A binder at this site has to deal with mixed chemistry: leucines lie close to acidic side chains on the strands, and the neighboring loops offer a tyrosine, small polar residues and backbone groups. Covering the greasy parts risks stripping water from the polar ones without giving them a partner. The target is the co-chaperonin GroES from the Parcubacteria group.

Target sequence: MNLKPLNDNVLIKPQAREEATKSGIVLPSSTQNEGPQKGQVLAVGEGRLLENGSRAPLAVSVGDQVMYKKSYSAEELELDEGKCVLVGESDILGIIK

Starting antibody Fv: VH: EVQLQESGPGLVKPSETLSLTCTVSGDSSGIYRYNWIRQPPGRALEWMGYILGDVITRYSLSLRSRITISRDTSKNQYSLRLSSVTAADTAMYYCALARKDDAFPVYWGQGTTVTVSS VL: DIVLTQSPSSLSASVGDRVTITCRASESAYRYGYYVLHWFQQKPGKAPKLLIYLADNLASGVPSRFSGSGSGTDFTLTISSLQPEDFATYYCQQKRDTRITFGQGTKLEIK

This is the structural model for those sequences.
Amino acid sequence: MNLKPLNDNVLIKPQAREEATKSGIVLPSSTQNEGPQKGQVLAVGEGRLLENGSRAPLAVSVGDQVMYKKSYSAEELELDEGKCVLVGESDILGIIK
Amino acid sequence: EVQLQESGPGLVKPSETLSLTCTVSGDSSGIYRYNWIRQPPGRALEWMGYILGDVITRYSLSLRSRITISRDTSKNQYSLRLSSVTAADTAMYYCALARKDDAFPVYWGQGTTVTVSS
Amino acid sequence: DIVLTQSPSSLSASVGDRVTITCRASESAYRYGYYVLHWFQQKPGKAPKLLIYLADNLASGVPSRFSGSGSGTDFTLTISSLQPEDFATYYCQQKRDTRITFGQGTKLEIK
């Protein structure tokens, strides 16, 4: 996997329901709901560029389990790891410990 | 303020490759969808494709086999290549930028006319 | 892809008239809490200009006589009191998923 997110973007592998994915049922149709989703961080950007030229570090790291929301502008990708989503840090609600 | 300018040949022969460049000025470190949109004379707007950042490309189904969009971040430019053109590819070509978090282009070039003719 | 069909294809109106243009989508334009349907104005020889985004939000700098409404598959652009500068072609545009489509356009002419 070679995608490097820019700025404060984060690449997330959505957590699929194990039995739903085996049955092939309708993961895309379930995404019509706007509720929070779980996923694992696969890659992180270098951080949002600040006015002074430095970067605000991201609060998430590769490997974290996160709760996040998709926006209407979210970019969904098919990568070697399967379906992934690219979101901004502001769409990540929290890290699951 | 972001400004866009299309450049490239106005005349292309059938079966050849149409190649255009869009120069982006005033762009900051933001992430954009860099679109190409065309409009045949007297006809509706047709979205051709975009590149998000410099990695993710999406193309219209009708053009998918003939189109390539790429970006040169060092020059703040992105390009369109459309292979095997015919008279049906005669149109006004626009470059247009949408912010990553938007679903609509906000900044548009003035457009450049490309005629496909022998 | 989602097909957008505008109605009417053209119309004539006078300054001061209320004008209504519709856009019908072949599938719902809903995604994650929003109808991802936008309206653009295009004058001859010029690039399109955004008027309305996400069905009913007025874009910055656009006069309040423009408004949008609708849900599901049916959307409307309204100009409450037509001004001379409003004679143009209007397009709806959707991006529910990754690919963008435009309606065929509605040409608004002075009567």

All structures and outcomes here were predicted by a model, and none was measured in an experiment. H: and L: mark the antibody's heavy and light chains, each numbered sequentially, and residues without a prefix belong to the target. Every design was made from the best one so far, called the parent.

The first design combined H:I31->F/H:A103->T. The isoleucine, in CDR-H1, lay against L6 and N7, and the alanine, in CDR-H3, touched Y72. The pair was computed to be favorable and became the parent. H:F31 now reached L6, N9 and L86, and H:T103 met both Y72 and S73, although H:D101 lost a backbone hydrogen bond to Y72. Larger side chains probably filled the interface better, but the credit cannot be divided between them.

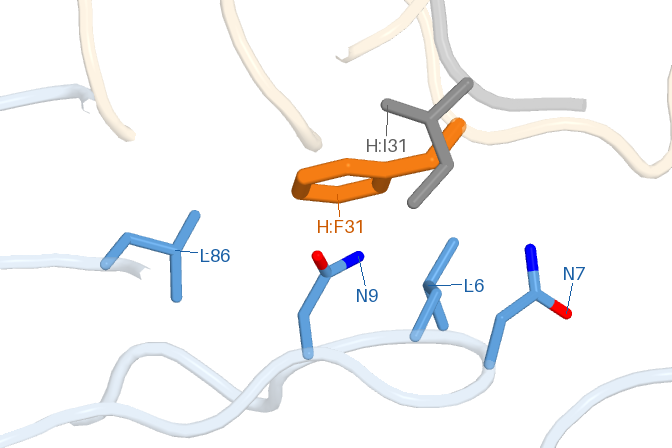
H:I31->F beside L6, N7, N9 and L86, with the old side chain gray, the new one orange and target residues blue. These views use one predicted model apiece and draw its polar contacts as dashes; the text follows the consensus of the predictions, so the two can differ.

H:K100->N shortened a CDR-H3 lysine that only grazed D8, N9 and S73. The swap was expected to hurt and was dropped. No reliable pose emerged, and the lysine's faint contacts do little to explain the loss, though its reach or charge may have mattered.

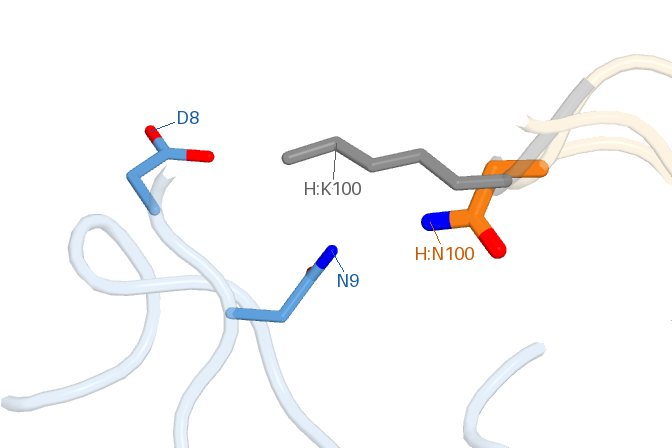
H:K100->N with D8 and N9 of the target.

In CDR-L2, L:L54->Y replaced one of the side chains gathered around Y72. This was predicted to destabilize the complex greatly, so the leucine stayed. The variant could not be placed with confidence. Perhaps the space beside Y72 suits a compact aliphatic group and cannot take a long, rigid phenol.

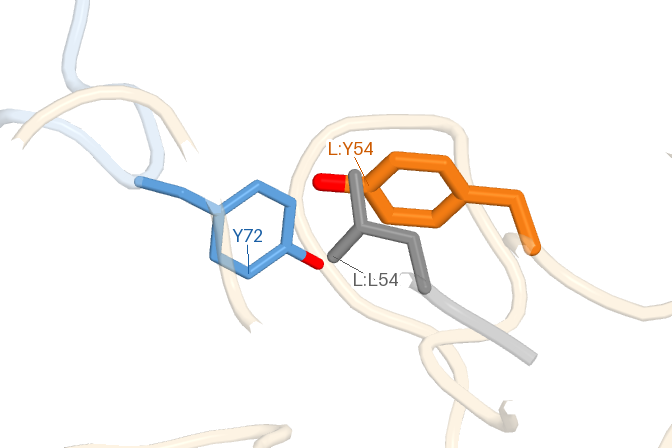
L:L54->Y next to Y72.

H:L52->F put a ring in CDR-H2 where leucine had rested on E75. The design was predicted to bind more tightly and became the parent. The phenylalanine lay against L77 and L86, trading a charged neighbor for hydrophobic ones, which likely suited a nonpolar side chain better.

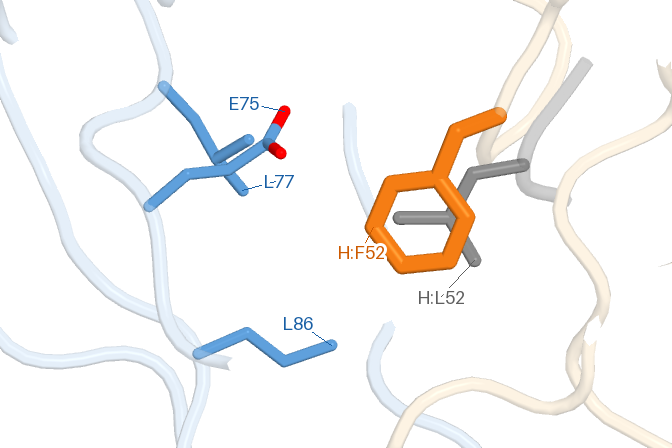
H:L52->F among E75, L77 and L86.

The CDR-L1 tyrosine changed by L:Y32->D had stretched across K70, S71 and Y72. The swap was computed to be strongly unfavorable and was discarded. There was no trustworthy pose to inspect, but any attraction between aspartate and K70 apparently could not replace the broad surface of the ring.

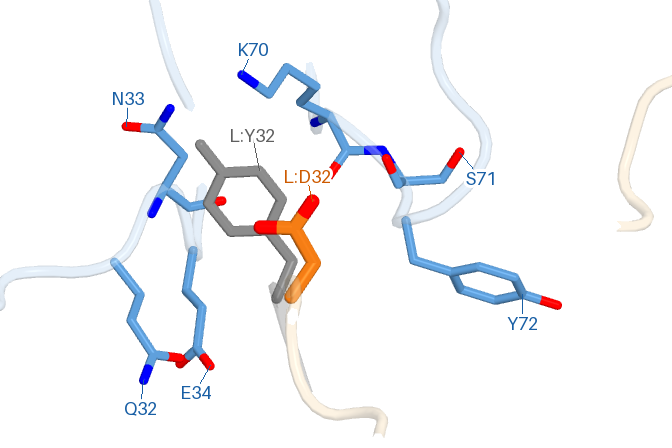
L:Y32->D with E34, K70, S71 and Y72.

H:K100->R kept the positive charge of a lysine that, in this parent, leaned on N9 and L86. It was predicted to be harmful, and lysine was retained. The arginine hydrogen-bonded to N9, and the H:S29 backbone gained a bond to N7, so the new contacts do not explain the result. The wide guanidinium may fit less well than a slim amine.

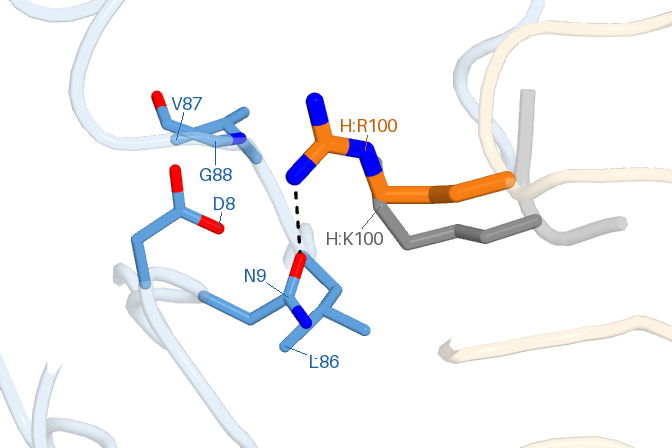
H:K100->R near D8, N9 and L86.

Two CDR-H2 swaps came together in H:F52->L/H:R58->F. The phenylalanine had covered L77 and L86, while the arginine made a salt bridge with E75 and a hydrogen bond to the E76 backbone. This design was predicted to bind much more weakly, and the parent stood. Both new side chains settled against E75 and L77, and L:R31 lost its bond to the Y72 backbone. Undoing the earlier gain at H:52 probably cost something, but the share due to H:58 was not isolated.

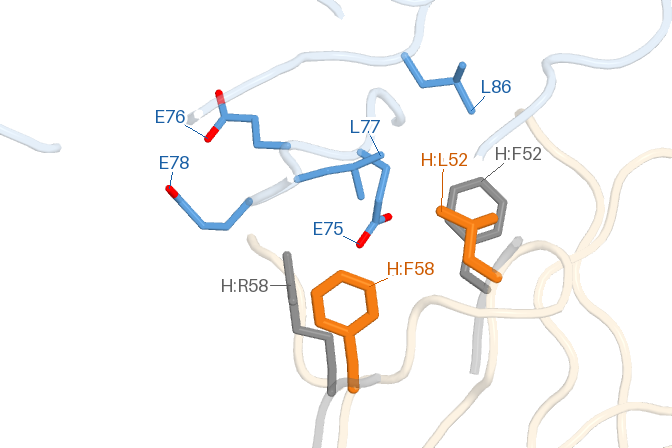
H:F52->L/H:R58->F facing E75, E76, L77 and L86.

H:D101->S trimmed a CDR-H3 aspartate that hydrogen-bonded to S73. Computed to be unfavorable, it was set aside. Serine only brushed Y72 and S73 and was presumably too short to keep the bond.

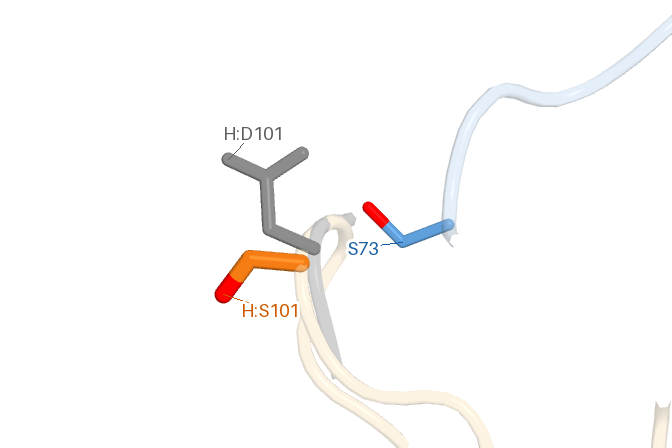
H:D101->S opposite S73.

H:D101->K reversed the charge of the same partner of S73. The swap was expected to hurt, so aspartate remained. Lysine scarcely met Y72 and S73, and H:F31 slipped off L6, although H:K100 and L:Y32 gained hydrogen bonds to N9 and K70, respectively. Taken with serine, this suggests a preference for an acceptor of aspartate's length.

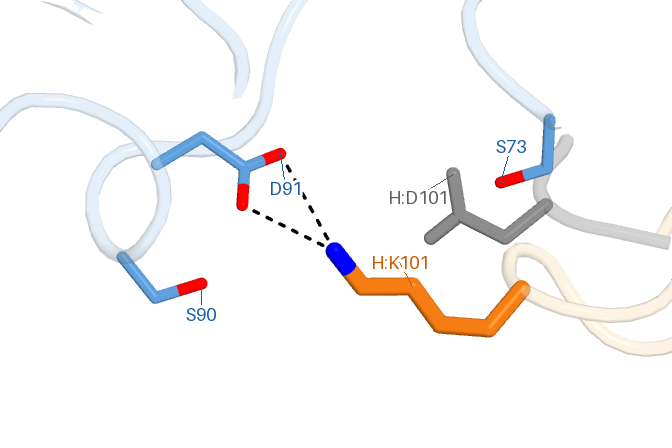
H:D101->K with S73, S90 and D91.

In CDR-L1, L:R31->Q altered an arginine that lay along Y72 and hydrogen-bonded to the backbone of Y72 and A74. It was predicted to be very harmful and was not kept. The pose was uncertain. Glutamine can donate hydrogen bonds too, but it probably lacked the reach and charge that suit arginine to backbone carbonyls.

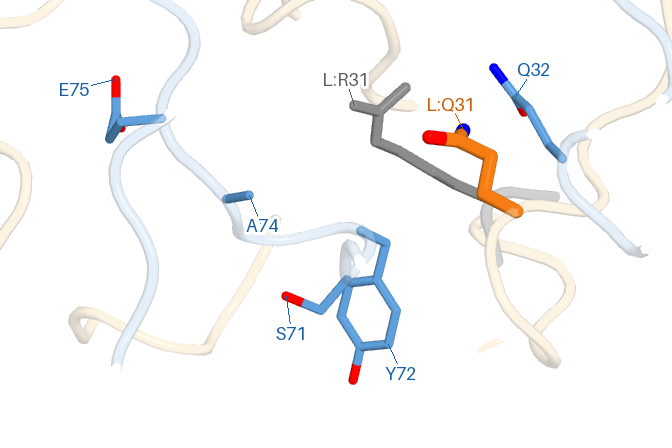
L:R31->Q beside S71, Y72 and A74.

H:S29->A/L:R31->Y exchanged that same arginine for a ring and also changed a CDR-H1 serine with no persistent target contact. The combination was predicted to destabilize the complex severely, and neither swap went forward. Again the binding geometry was unresolved. Losing the arginine's hold on the backbone would fit the glutamine result, though a cost from the alanine cannot be excluded.

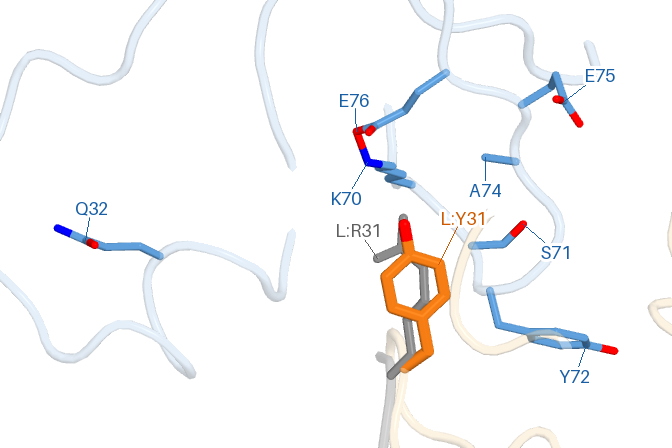
L:R31->Y with Y72, A74 and E76.

L:Y32->A cut the tyrosine spanning K70, S71 and Y72 down to a methyl group. Much weaker binding was predicted, leaving the parent in place. Alanine still touched S71 and Y72 but no longer reached K70. Since a neutral replacement fared badly just as the acidic one had, the missing ring was the likely common cause.

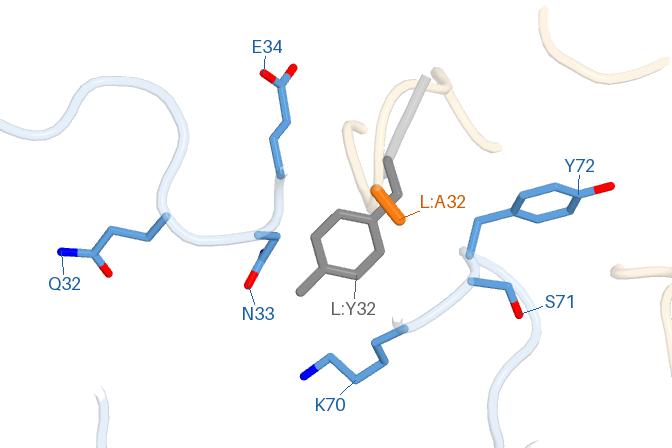
L:Y32->A against K70, S71 and Y72.

H:R33->F removed a CDR-H1 arginine that formed a salt bridge with E75. The swap was predicted to stabilize the complex greatly, and this design became the parent. The phenylalanine rested against E75, and contacts shifted widely: H:F31 reached P5, the H:S29 backbone bonded to N7, and H:K100 bonded to the S73 backbone. Meanwhile H:Y50 lost its hydrogen bond to E75, and H:R58 lost its links to E75 and E76. The ring may have let the heavy-chain loops seat better, and salt bridges can be worth little once the cost of shedding water is paid.

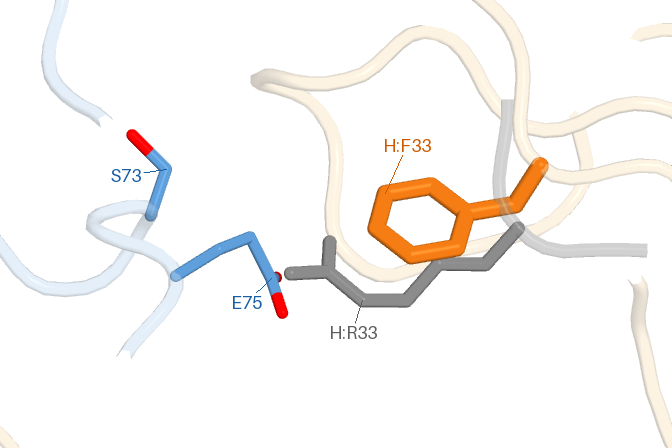
H:R33->F near S73 and E75.

H:F31->N placed a small amide where the ring had covered P5, L6, N9 and L86. This was computed to be highly unfavorable, and phenylalanine stayed. Asparagine hydrogen-bonded to N9 but gave up the nonpolar contacts, while H:K100 and H:D101 both lost their bonds to S73. The ring seems both to cover a hydrophobic patch and to help position CDR-H3.

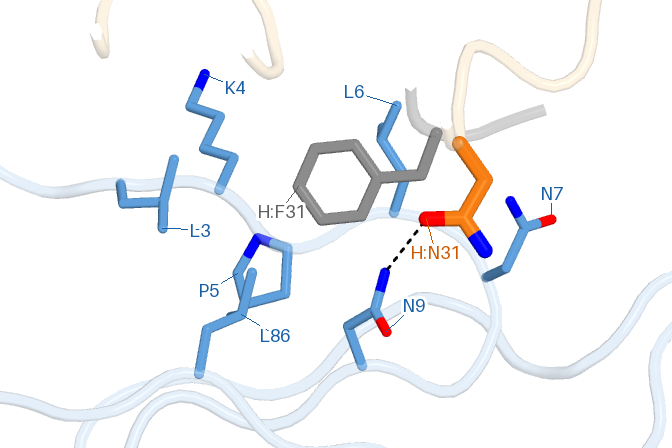
H:F31->N among P5, L6, N9 and L86.

H:K100->S acted on a lysine that by now lay on L86 and hydrogen-bonded to the backbone of S73 and L86. It was expected to hurt badly and was rejected. No dependable pose was obtained, but serine could hardly span those distances. With asparagine and arginine also disfavored, the position appears to want a long, slender, cationic side chain.

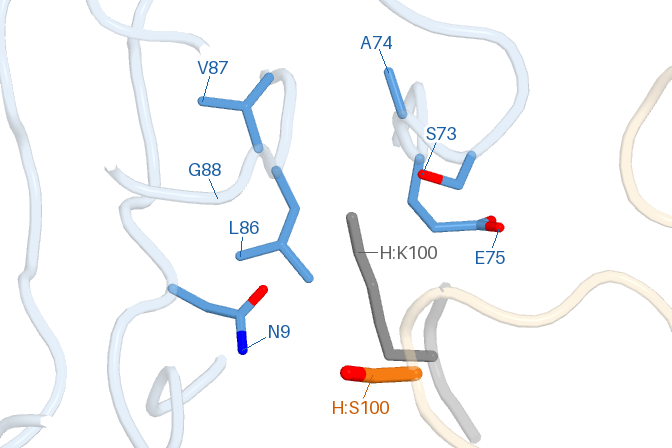
H:K100->S laid onto the parent's pose, with N9, S73 and L86.

L:Y30->E introduced an acid in place of a CDR-L1 tyrosine that touched E34 and hydrogen-bonded to it. The swap was predicted to be harmless but no help, so the parent was kept. Glutamate found no lasting partner, L:R31 and L:Y32 stopped resting on Y72, and H:D101 lost its bond to S73. The contacts do not explain why these losses cost so little.

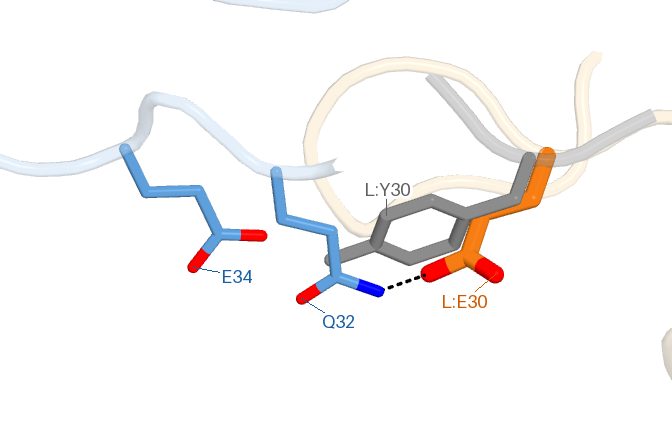
L:Y30->E with Q32 and E34.

L:Y30->K gave that neighbor of E34 a positive charge instead. It was computed to be about neutral, and the tyrosine remained. The new residue made a backbone hydrogen bond to Q32 and no salt bridge with E34, while H:V55 picked up M1 and H:D101 again let go of S73. Tolerance of either charge suggests that the E34 contact contributed little.

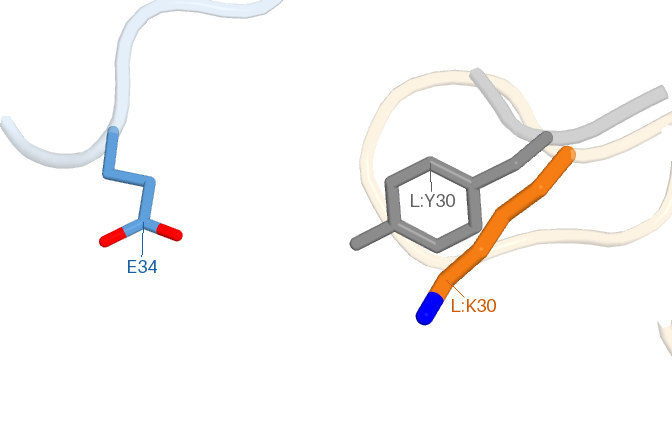
L:Y30->K beside E34.

The best design overall carried H:I31->F/H:R33->F/H:L52->F/H:A103->T. It was predicted to bind much more tightly than the starting antibody, with a confidently modelled interface.

Final sequence: VH: EVQLQESGPGLVKPSETLSLTCTVSGDSSGFYFYNWIRQPPGRALEWMGYIFGDVITRYSLSLRSRITISRDTSKNQYSLRLSSVTAADTAMYYCALARKDDTFPVYWGQGTTVTVSS VL: DIVLTQSPSSLSASVGDRVTITCRASESAYRYGYYVLHWFQQKPGKAPKLLIYLADNLASGVPSRFSGSGSGTDFTLTISSLQPEDFATYYCQQKRDTRITFGQGTKLEIK

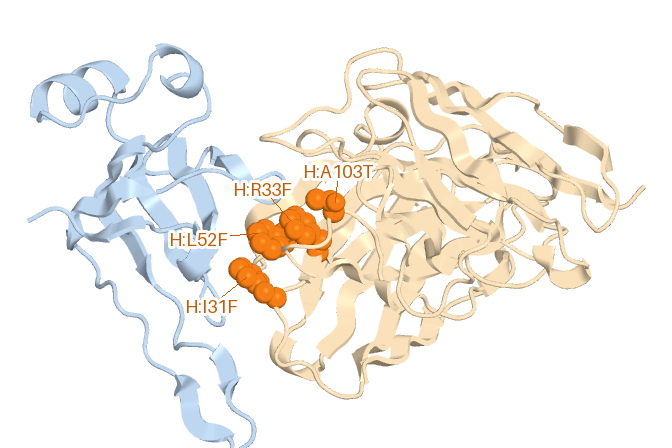
The whole final complex, with the target pale blue, the binder pale orange and the side chains that differ from the start as orange spheres.

Against this target, the predictions favor phenylalanines on the heavy chain: H:F31 over P5, L6, N9 and L86, H:F52 on L86, and H:F33 against E75. That glutamate did not need an arginine at H:33, and in the final model it paired with L:K95. In CDR-H3 they favor lysine at H:100, reaching the backbone of S73 and L86, and aspartate at H:101, although its bond to S73 could lapse without a clear penalty. Threonine at H:103 fits beside Y72 but was never tested alone.

On the light chain, the predictions favor keeping the side chains around the Y72 loop: arginine at L:31 for the backbone and E76, tyrosine at L:32 across K70, S71 and Y72, and a compact leucine at L:54. L:30 accepts either charge. The changes to avoid are shrinking the rings at H:31, H:52 or L:32, replacing H:K100, H:D101 or L:R31, and putting a bulky ring at L:54.